# Mutations at the interface between a nanobody and a putative KH-domain protein

The target was a putative RNA-binding protein containing a KH domain, possibly a ribosomal protein, and the sequence used may represent a single domain. The binder was a nanobody (VHH) of 118 residues.

Target sequence: MSLTPTQRRYLRTLTHDLRPVILLGAKGATDAVAKELGNALDQHELVKIRLSGGDKDERQAQIDFLIAGTGAESIQQIGHVVVLFRRNNDDPKLALPR

Starting nanobody: QVQLVEYGGGSVQAGGYLRLSCVASGSISSFAAMGWYRQAPGKERELVASILSSGSTFYADSVKGRFTISRDNAKNTVYLQMNSLKPEDTAVYYCAALKPGYGLDFYWGQGTQVTVSS

Predicted starting complex, target first:
Amino acid sequence: MSLTPTQRRYLRTLTHDLRPVILLGAKGATDAVAKELGNALDQHELVKIRLSGGDKDERQAQIDFLIAGTGAESIQQIGHVVVLFRRNNDDPKLALPR
Amino acid sequence: QVQLVEYGGGSVQAGGYLRLSCVASGSISSFAAMGWYRQAPGKERELVASILSSGSTFYADSVKGRFTISRDNAKNTVYLQMNSLKPEDTAVYYCAALKPGYGLDFYWGQGTQVTVSS
């Protein structure tokens, strides 16, 4: 089930207080990183990732790959940082507005 | 361990007001956010209002213009001023605190009952 606009707005208010849980290296977004991201999403639901260098197209490709590999939603992208969200329906972690 | 204790619940008639307070056992400036959630019988817990460490606030649409969240760091206390109360505001109100980090961890108070009679 996708996030409501109110839920997205709330999540954006929290992104400043996240530390990156994953830092992409020279290899960029790999299957191993997507697996690591899946585990982080299960644990936290809302996670921050530092993307590897490159231009905007390369950074977007990294994001697209990770979204495809995890089913996460993008909440915010600023520079080399993206914040992704995936609900843990079995064990919800964050209390979201309606 | 974070402990949160709510005060100020009670019964009032529609159109009335209440002020809730939440006292934290530690410094509230160390949290990413503090806020108030509420849960009516048979319903899911929902966000009412949140105040970030920056001082920025977030309100549910259903309470905008009627409720005000504020904080007093010296007293380690967060307040919810509830004006123009309606029967649909009847719920248990919970204080919450969010710790910053690689994820955001919620800590909850025990709740305080608010009942608004028509």

Numbering is sequential along each chain and follows no antibody scheme. The site on the target comprised a helical surface from Thr6 to Asp17, the following loop from Leu18 to Val21, the nearby His44 and Leu46, and the C-terminal tail.

All structures and effects described here were computed, and none was measured experimentally. Each candidate was made by mutating the baseline, the best nanobody up to that point, and was compared with it.

## G101A+Y102W

The CDR3 mutations G101A+Y102W ranked far worse than the starting design. Originally, the backbone of binder Gly101 was hydrogen-bonded to the backbones of target Asp17 and Arg19, while binder Tyr102 lay against target Arg19, Pro20 and Val21. The mutant could not be placed reliably on the target, so the cause could not be traced, and both mutations were discarded.

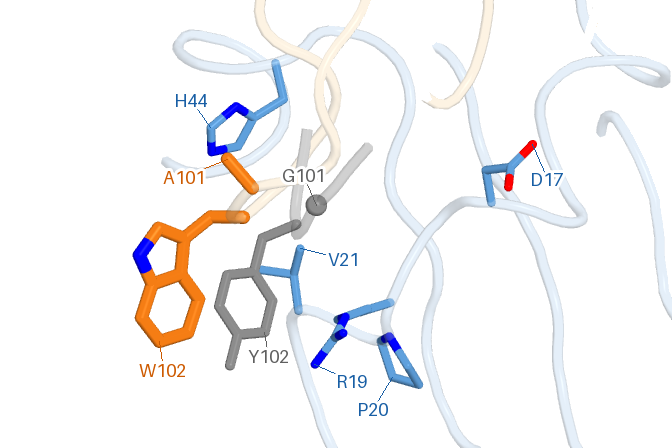
G101A+Y102W beside target Asp17, Arg19, Pro20, Val21 and His44, with old side chains in gray, new ones in orange and target residues in blue. Each close-up shows one of several predicted models, with close polar atoms joined by dashes; the text counts only contacts that most of the models share.

## S53M+G101S

The candidate S53M+G101S was inferior by the score and was dropped. In CDR2, Ser53 had only grazed target Asp17, and methionine found no lasting partner. Ser101 lost the backbone bonds of glycine, while binder Pro100 left target Asp17 and binder Tyr102 left target Arg19 and Pro20. A side chain at 101 may have distorted the loop, although its effect was not isolated.

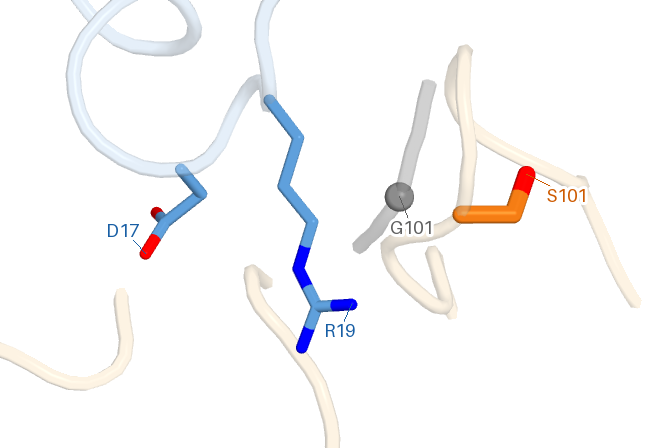
G101S with target Asp17 and Arg19.

## Y102L

On its own, Y102L was expected to reduce affinity, and it was not kept. Leucine merely brushed target Arg19, Val21 and His44, and the backbone bonds of binder Gly101 disappeared as well. The broad tyrosine ring probably both covered the target loop and held its neighbour in position.

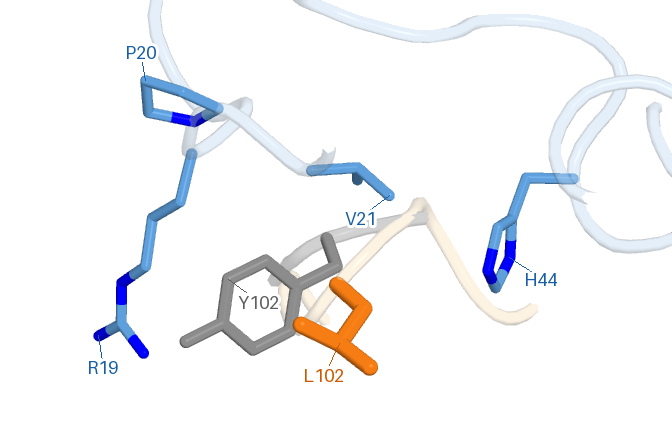
Y102L with target Arg19, Pro20, Val21 and His44.

## L52T+L104F

L52T+L104F ranked better and became the baseline. In CDR2, threonine preserved the contact of leucine with target Thr13. In CDR3, phenylalanine kept target Leu14 and Leu18 and also reached Asp17, suggesting that the ring covered this largely hydrophobic patch more fully, though neither mutation was tested alone.

Binder Ser53 gained a hydrogen bond to target Asp17, and binder Asp61 a salt bridge to target Arg9. In exchange, binder Pro100 and Gly101 lost their interactions with Asp17, and binder Tyr37 its bond to target Tyr10.

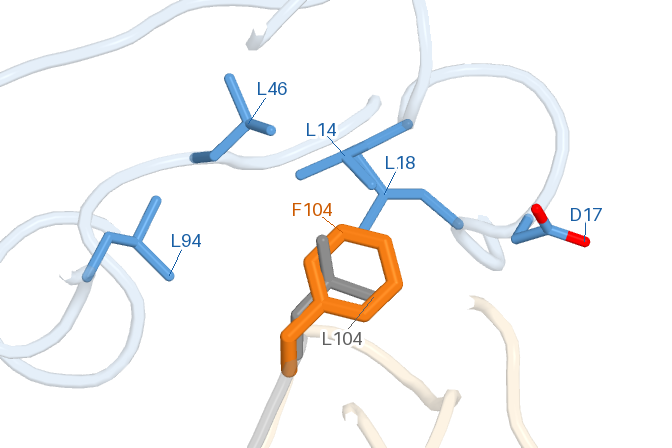
L104F with target Leu14, Asp17, Leu18, Leu46 and Leu94.

## S50V+S53K

A large loss of affinity was predicted for the CDR2 pair S50V+S53K, which was rejected. Valine pressed against target Tyr10, which Ser50 had scarcely reached. Lysine gave up the hydrogen bond of Ser53 to target Asp17 and formed no salt bridge, despite its complementary charge. The bridge from binder Asp61 to target Arg9 also broke, as did the contact of binder Trp108 with target Ala95.

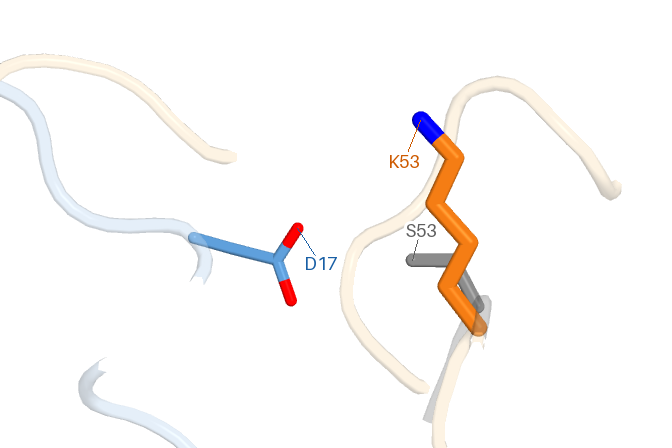
S53K with target Asp17.

## G101I+F104W

With G101I+F104W the nanobody ranked worse, leaving the baseline unchanged. Tryptophan lost target Asp17 but extended to His44, Leu46 and Leu94, and bonded to the His44 backbone. Isoleucine, however, lacked the backbone bond of Gly101 to target Arg19, and binder Tyr102 withdrew from target Arg19 and Pro20. That disruption resembled the one seen with Ser101 and may have masked any benefit of the larger ring.

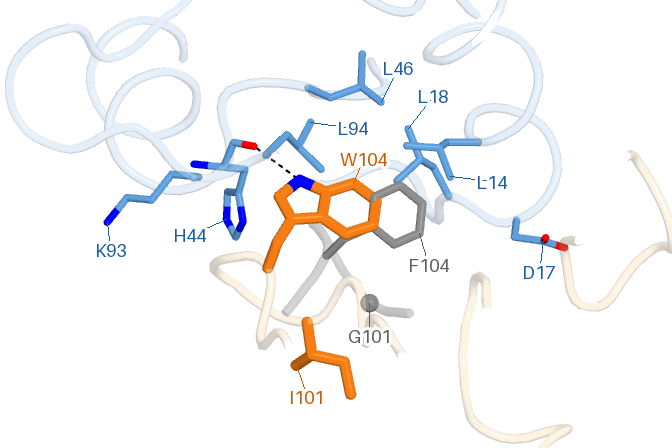
G101I+F104W with target Leu14, Asp17, Leu18, His44, Leu46, Lys93 and Leu94.

## F106Y

The CDR3 mutation F106Y was far superior by the score and was carried forward. Tyrosine lay against target Leu94 and Ala95, as phenylalanine had, and added a hydrogen bond to the Ala95 backbone. Its hydroxyl presumably secured the target's tail without sacrificing hydrophobic contact. Binder Phe104 also reached target Leu94, while binder Ser53 lost its bond to target Asp17.

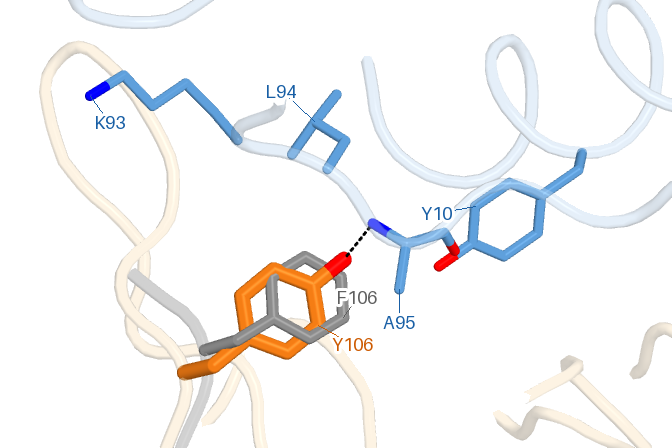
F106Y with target Tyr10, Lys93, Leu94 and Ala95.

## A32N+F104L

A32N+F104L was expected to reduce affinity and was set aside. In CDR1, Ala32 had rested against target Asp17, whereas asparagine contacted target Leu14 and bonded to its backbone. Leu104 retained target Leu14, Leu18 and Leu94 but not Asp17. Both positions thus left Asp17, a loss that the restored bond between binder Tyr37 and target Tyr10 apparently did not offset.

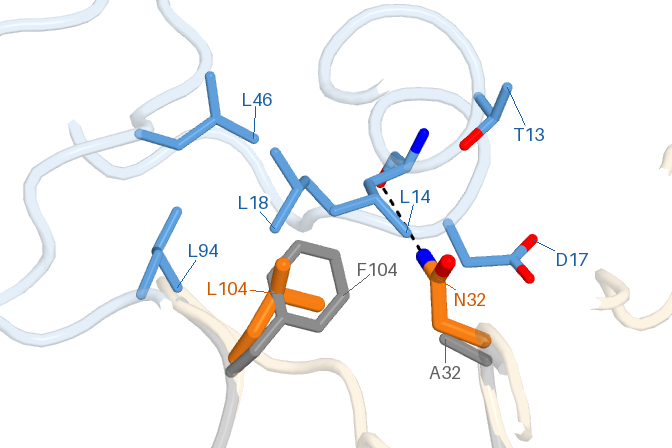
A32N+F104L with target Thr13, Leu14, Asp17, Leu18, Leu46 and Leu94.

## S50R+G101D

Introducing S50R+G101D gave a far inferior score, and neither mutation was retained. The nanobody adopted a different pose, in which Arg50, no longer at target Tyr10, bonded to the backbone of target Ala29 and lay against target Phe65. Asp101 had no persistent partner in place of the glycine's bond to target Arg19. Either charged side chain may have been incompatible with the earlier pose.

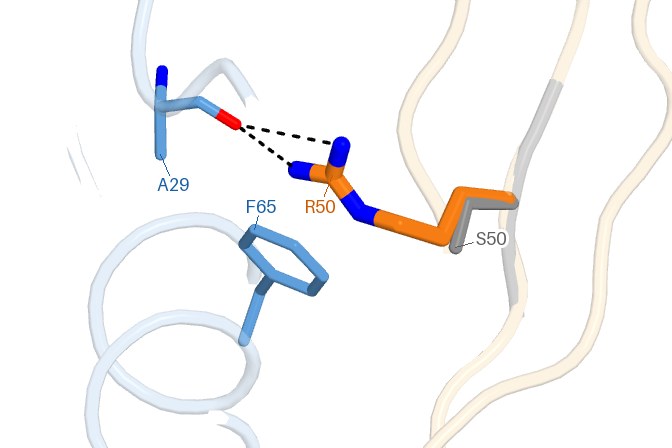
S50R with target Ala29 and Phe65, the old binder being superimposed on the new pose.

## S50L

S50L ranked far worse, so serine stayed. Like valine before it, leucine made closer contact with target Tyr10, but binder Tyr37 lost its hydrogen bond to the backbone of target Ala95. This single mutation suggested that position 50 had little spare room, an inference consistent with the valine and arginine candidates.

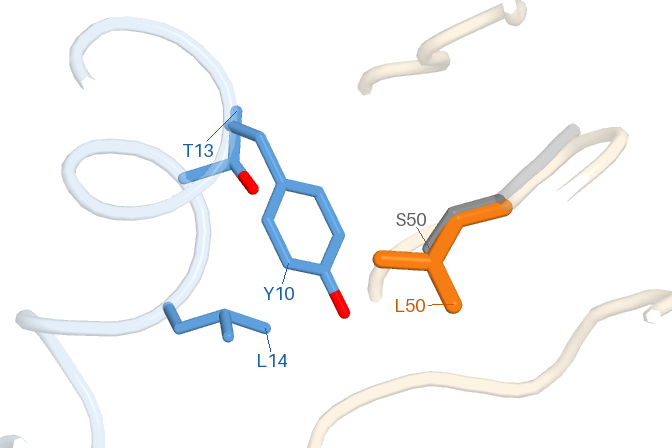
S50L with target Tyr10, Thr13 and Leu14.

## A32R+Y106R

The pair A32R+Y106R was predicted to reduce affinity greatly and was discarded. It replaced the small residue beside target Asp17 and the ring anchored on target Leu94 and Ala95. No dependable model of the complex emerged. Long, charged side chains plausibly suited neither place, but their effects could not be separated.

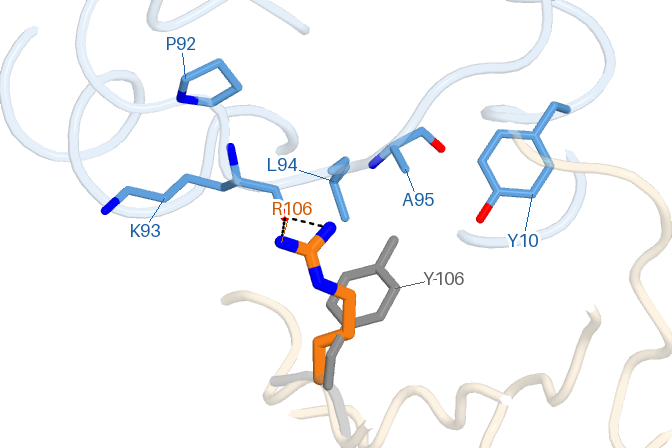
Y106R with target Tyr10, Pro92, Lys93, Leu94 and Ala95.

## P100V

By the score, P100V was far inferior, and proline was kept. Proline contacted target Asp17 in this baseline, and valine reached both Asp17 and Leu18, so the contacts did not explain the result. The rigidity of proline may have helped to shape CDR3.

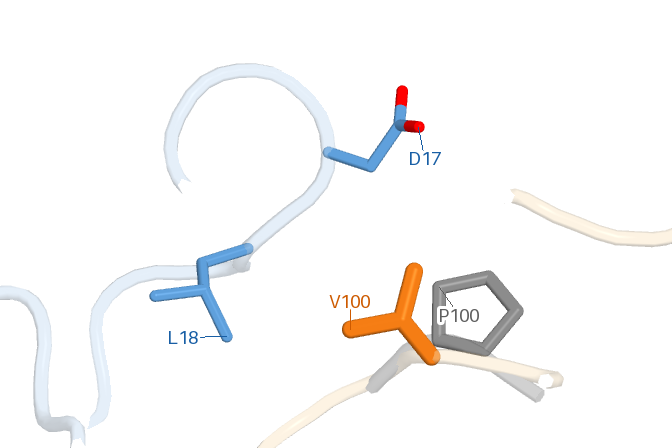
P100V with target Asp17 and Leu18.

## Y102H

Y102H ranked far worse and was not adopted. In this baseline, Tyr102 was hydrogen-bonded to target Arg19 and spanned Arg19, Pro20, Val21 and His44. Histidine retained only Val21 and a new bond to the Pro20 backbone, and binder Tyr37 lost its bond to target Ala95. A smaller aromatic ring seemed unable to cover the loop.

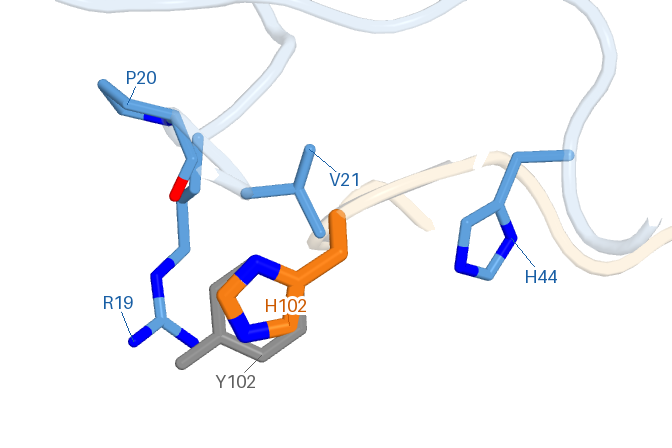
Y102H with target Arg19, Pro20, Val21 and His44.

## Y102M+F104K

A much lower affinity was expected of Y102M+F104K, which was also dropped. Methionine retained only a glancing contact with target His44. Lysine abandoned the target leucines for Lys93, and binder Leu98 lost target Leu14. New hydrogen bonds from binder residues 52 to 54 to target Asp17 apparently could not replace the coverage of the aromatic rings.

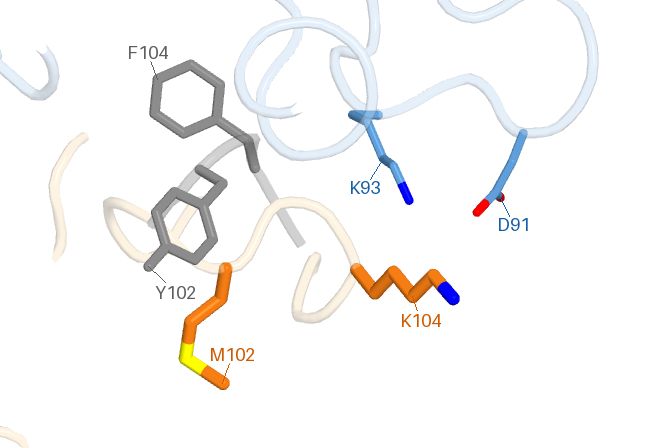
Y102M+F104K with target Asp91 and Lys93, the old binder being superimposed on the new pose.

## A32S+T52L

A32S+T52L was expected to enhance affinity and replaced the baseline. Serine kept the contact of alanine with target Asp17 and added a hydrogen bond, as suits a small hydroxyl side chain beside a carboxylate. The restored Leu52 only skimmed target Thr13, which pointed to serine as the likelier contributor without establishing it.

In the framework, binder Glu44 formed a salt bridge with target Arg87, binder Leu47 a backbone bond with target Leu96, and binder Asp61 a hydrogen bond with target Thr6. Binder Tyr37 lost its bond to target Ala95, and binder Phe104 and Tyr106 lost packing against target Leu94 and Ala95, respectively.

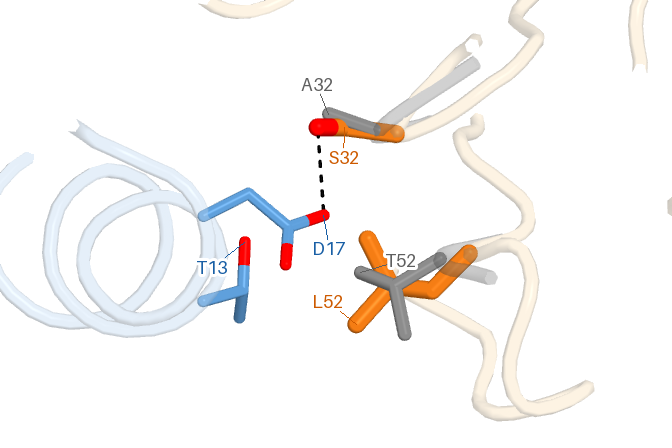
A32S+T52L with target Thr13 and Asp17.

## G103Q+F104V

The CDR3 candidate G103Q+F104V ranked worse and was rejected. Glutamine settled against target His44, which glycine had hardly reached, but valine exchanged target Leu14 and Leu18 for Leu94. Binder Leu98 also left Leu14, and the links from binder Ser32 to target Asp17 and binder Asp61 to target Arg9 broke. Valine was probably too short for the leucine patch, although glutamine may have contributed.

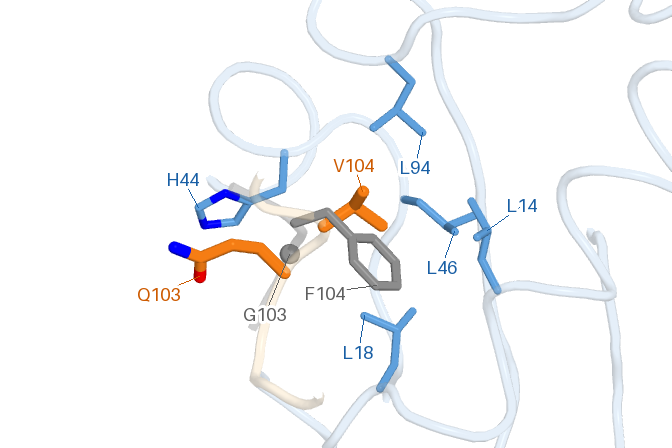
G103Q+F104V with target Leu14, Leu18, His44, Leu46 and Leu94.

## The resulting design and the preferences of the target

The best design carried A32S+L104F+F106Y, position 52 having returned to leucine. It ranked far better than the start, and its interface was predicted with confidence.

Final nanobody: QVQLVEYGGGSVQAGGYLRLSCVASGSISSFSAMGWYRQAPGKERELVASILSSGSTFYADSVKGRFTISRDNAKNTVYLQMNSLKPEDTAVYYCAALKPGYGFDYYWGQGTQVTVSS

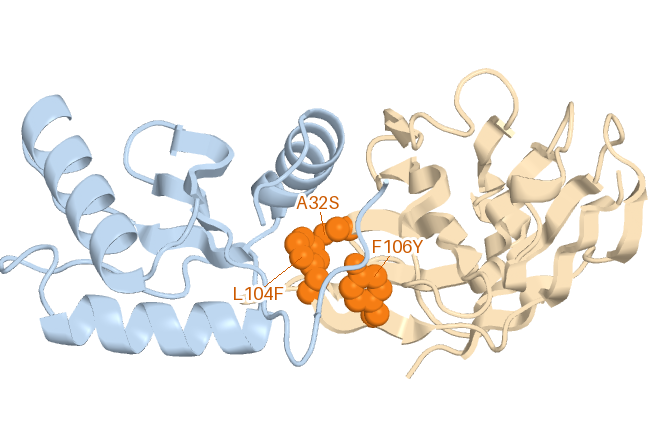
The whole final complex, with the target in pale blue, the binder in pale orange and side chains differing from the start as orange spheres.

The predictions favored an aromatic CDR3, with Tyr102 across the target's Arg19 to Val21 loop, Phe104 on target Leu14 and Leu18, and Tyr106 against target Leu94 and bonded to the Ala95 backbone. Single mutations supported both tyrosines, whereas the evidence for Phe104 came from pairs. Binder Pro100 was preferred to valine, and every candidate lacking Gly101 ranked worse, though each carried a second mutation.

Outside CDR3, the models favored small polar residues, with binder Ser32 bonding to target Asp17 and binder Ser50 leaving room beside target Tyr10. Binder Leu47 and Phe58 lay against target Tyr10 and Pro97, while binder Glu44, Glu46 and Asp61 paired with target Arg87, Arg98 and Arg9, respectively. None of these supporting positions was varied.

The predictions argued against bulk at binder position 50, a side chain at 101, smaller replacements for the CDR3 rings, and new charges in the CDRs. Additional contact did not by itself improve the ranking, and the favored designs kept the CDR3 arrangement while adding modest extensions such as a well-placed hydroxyl.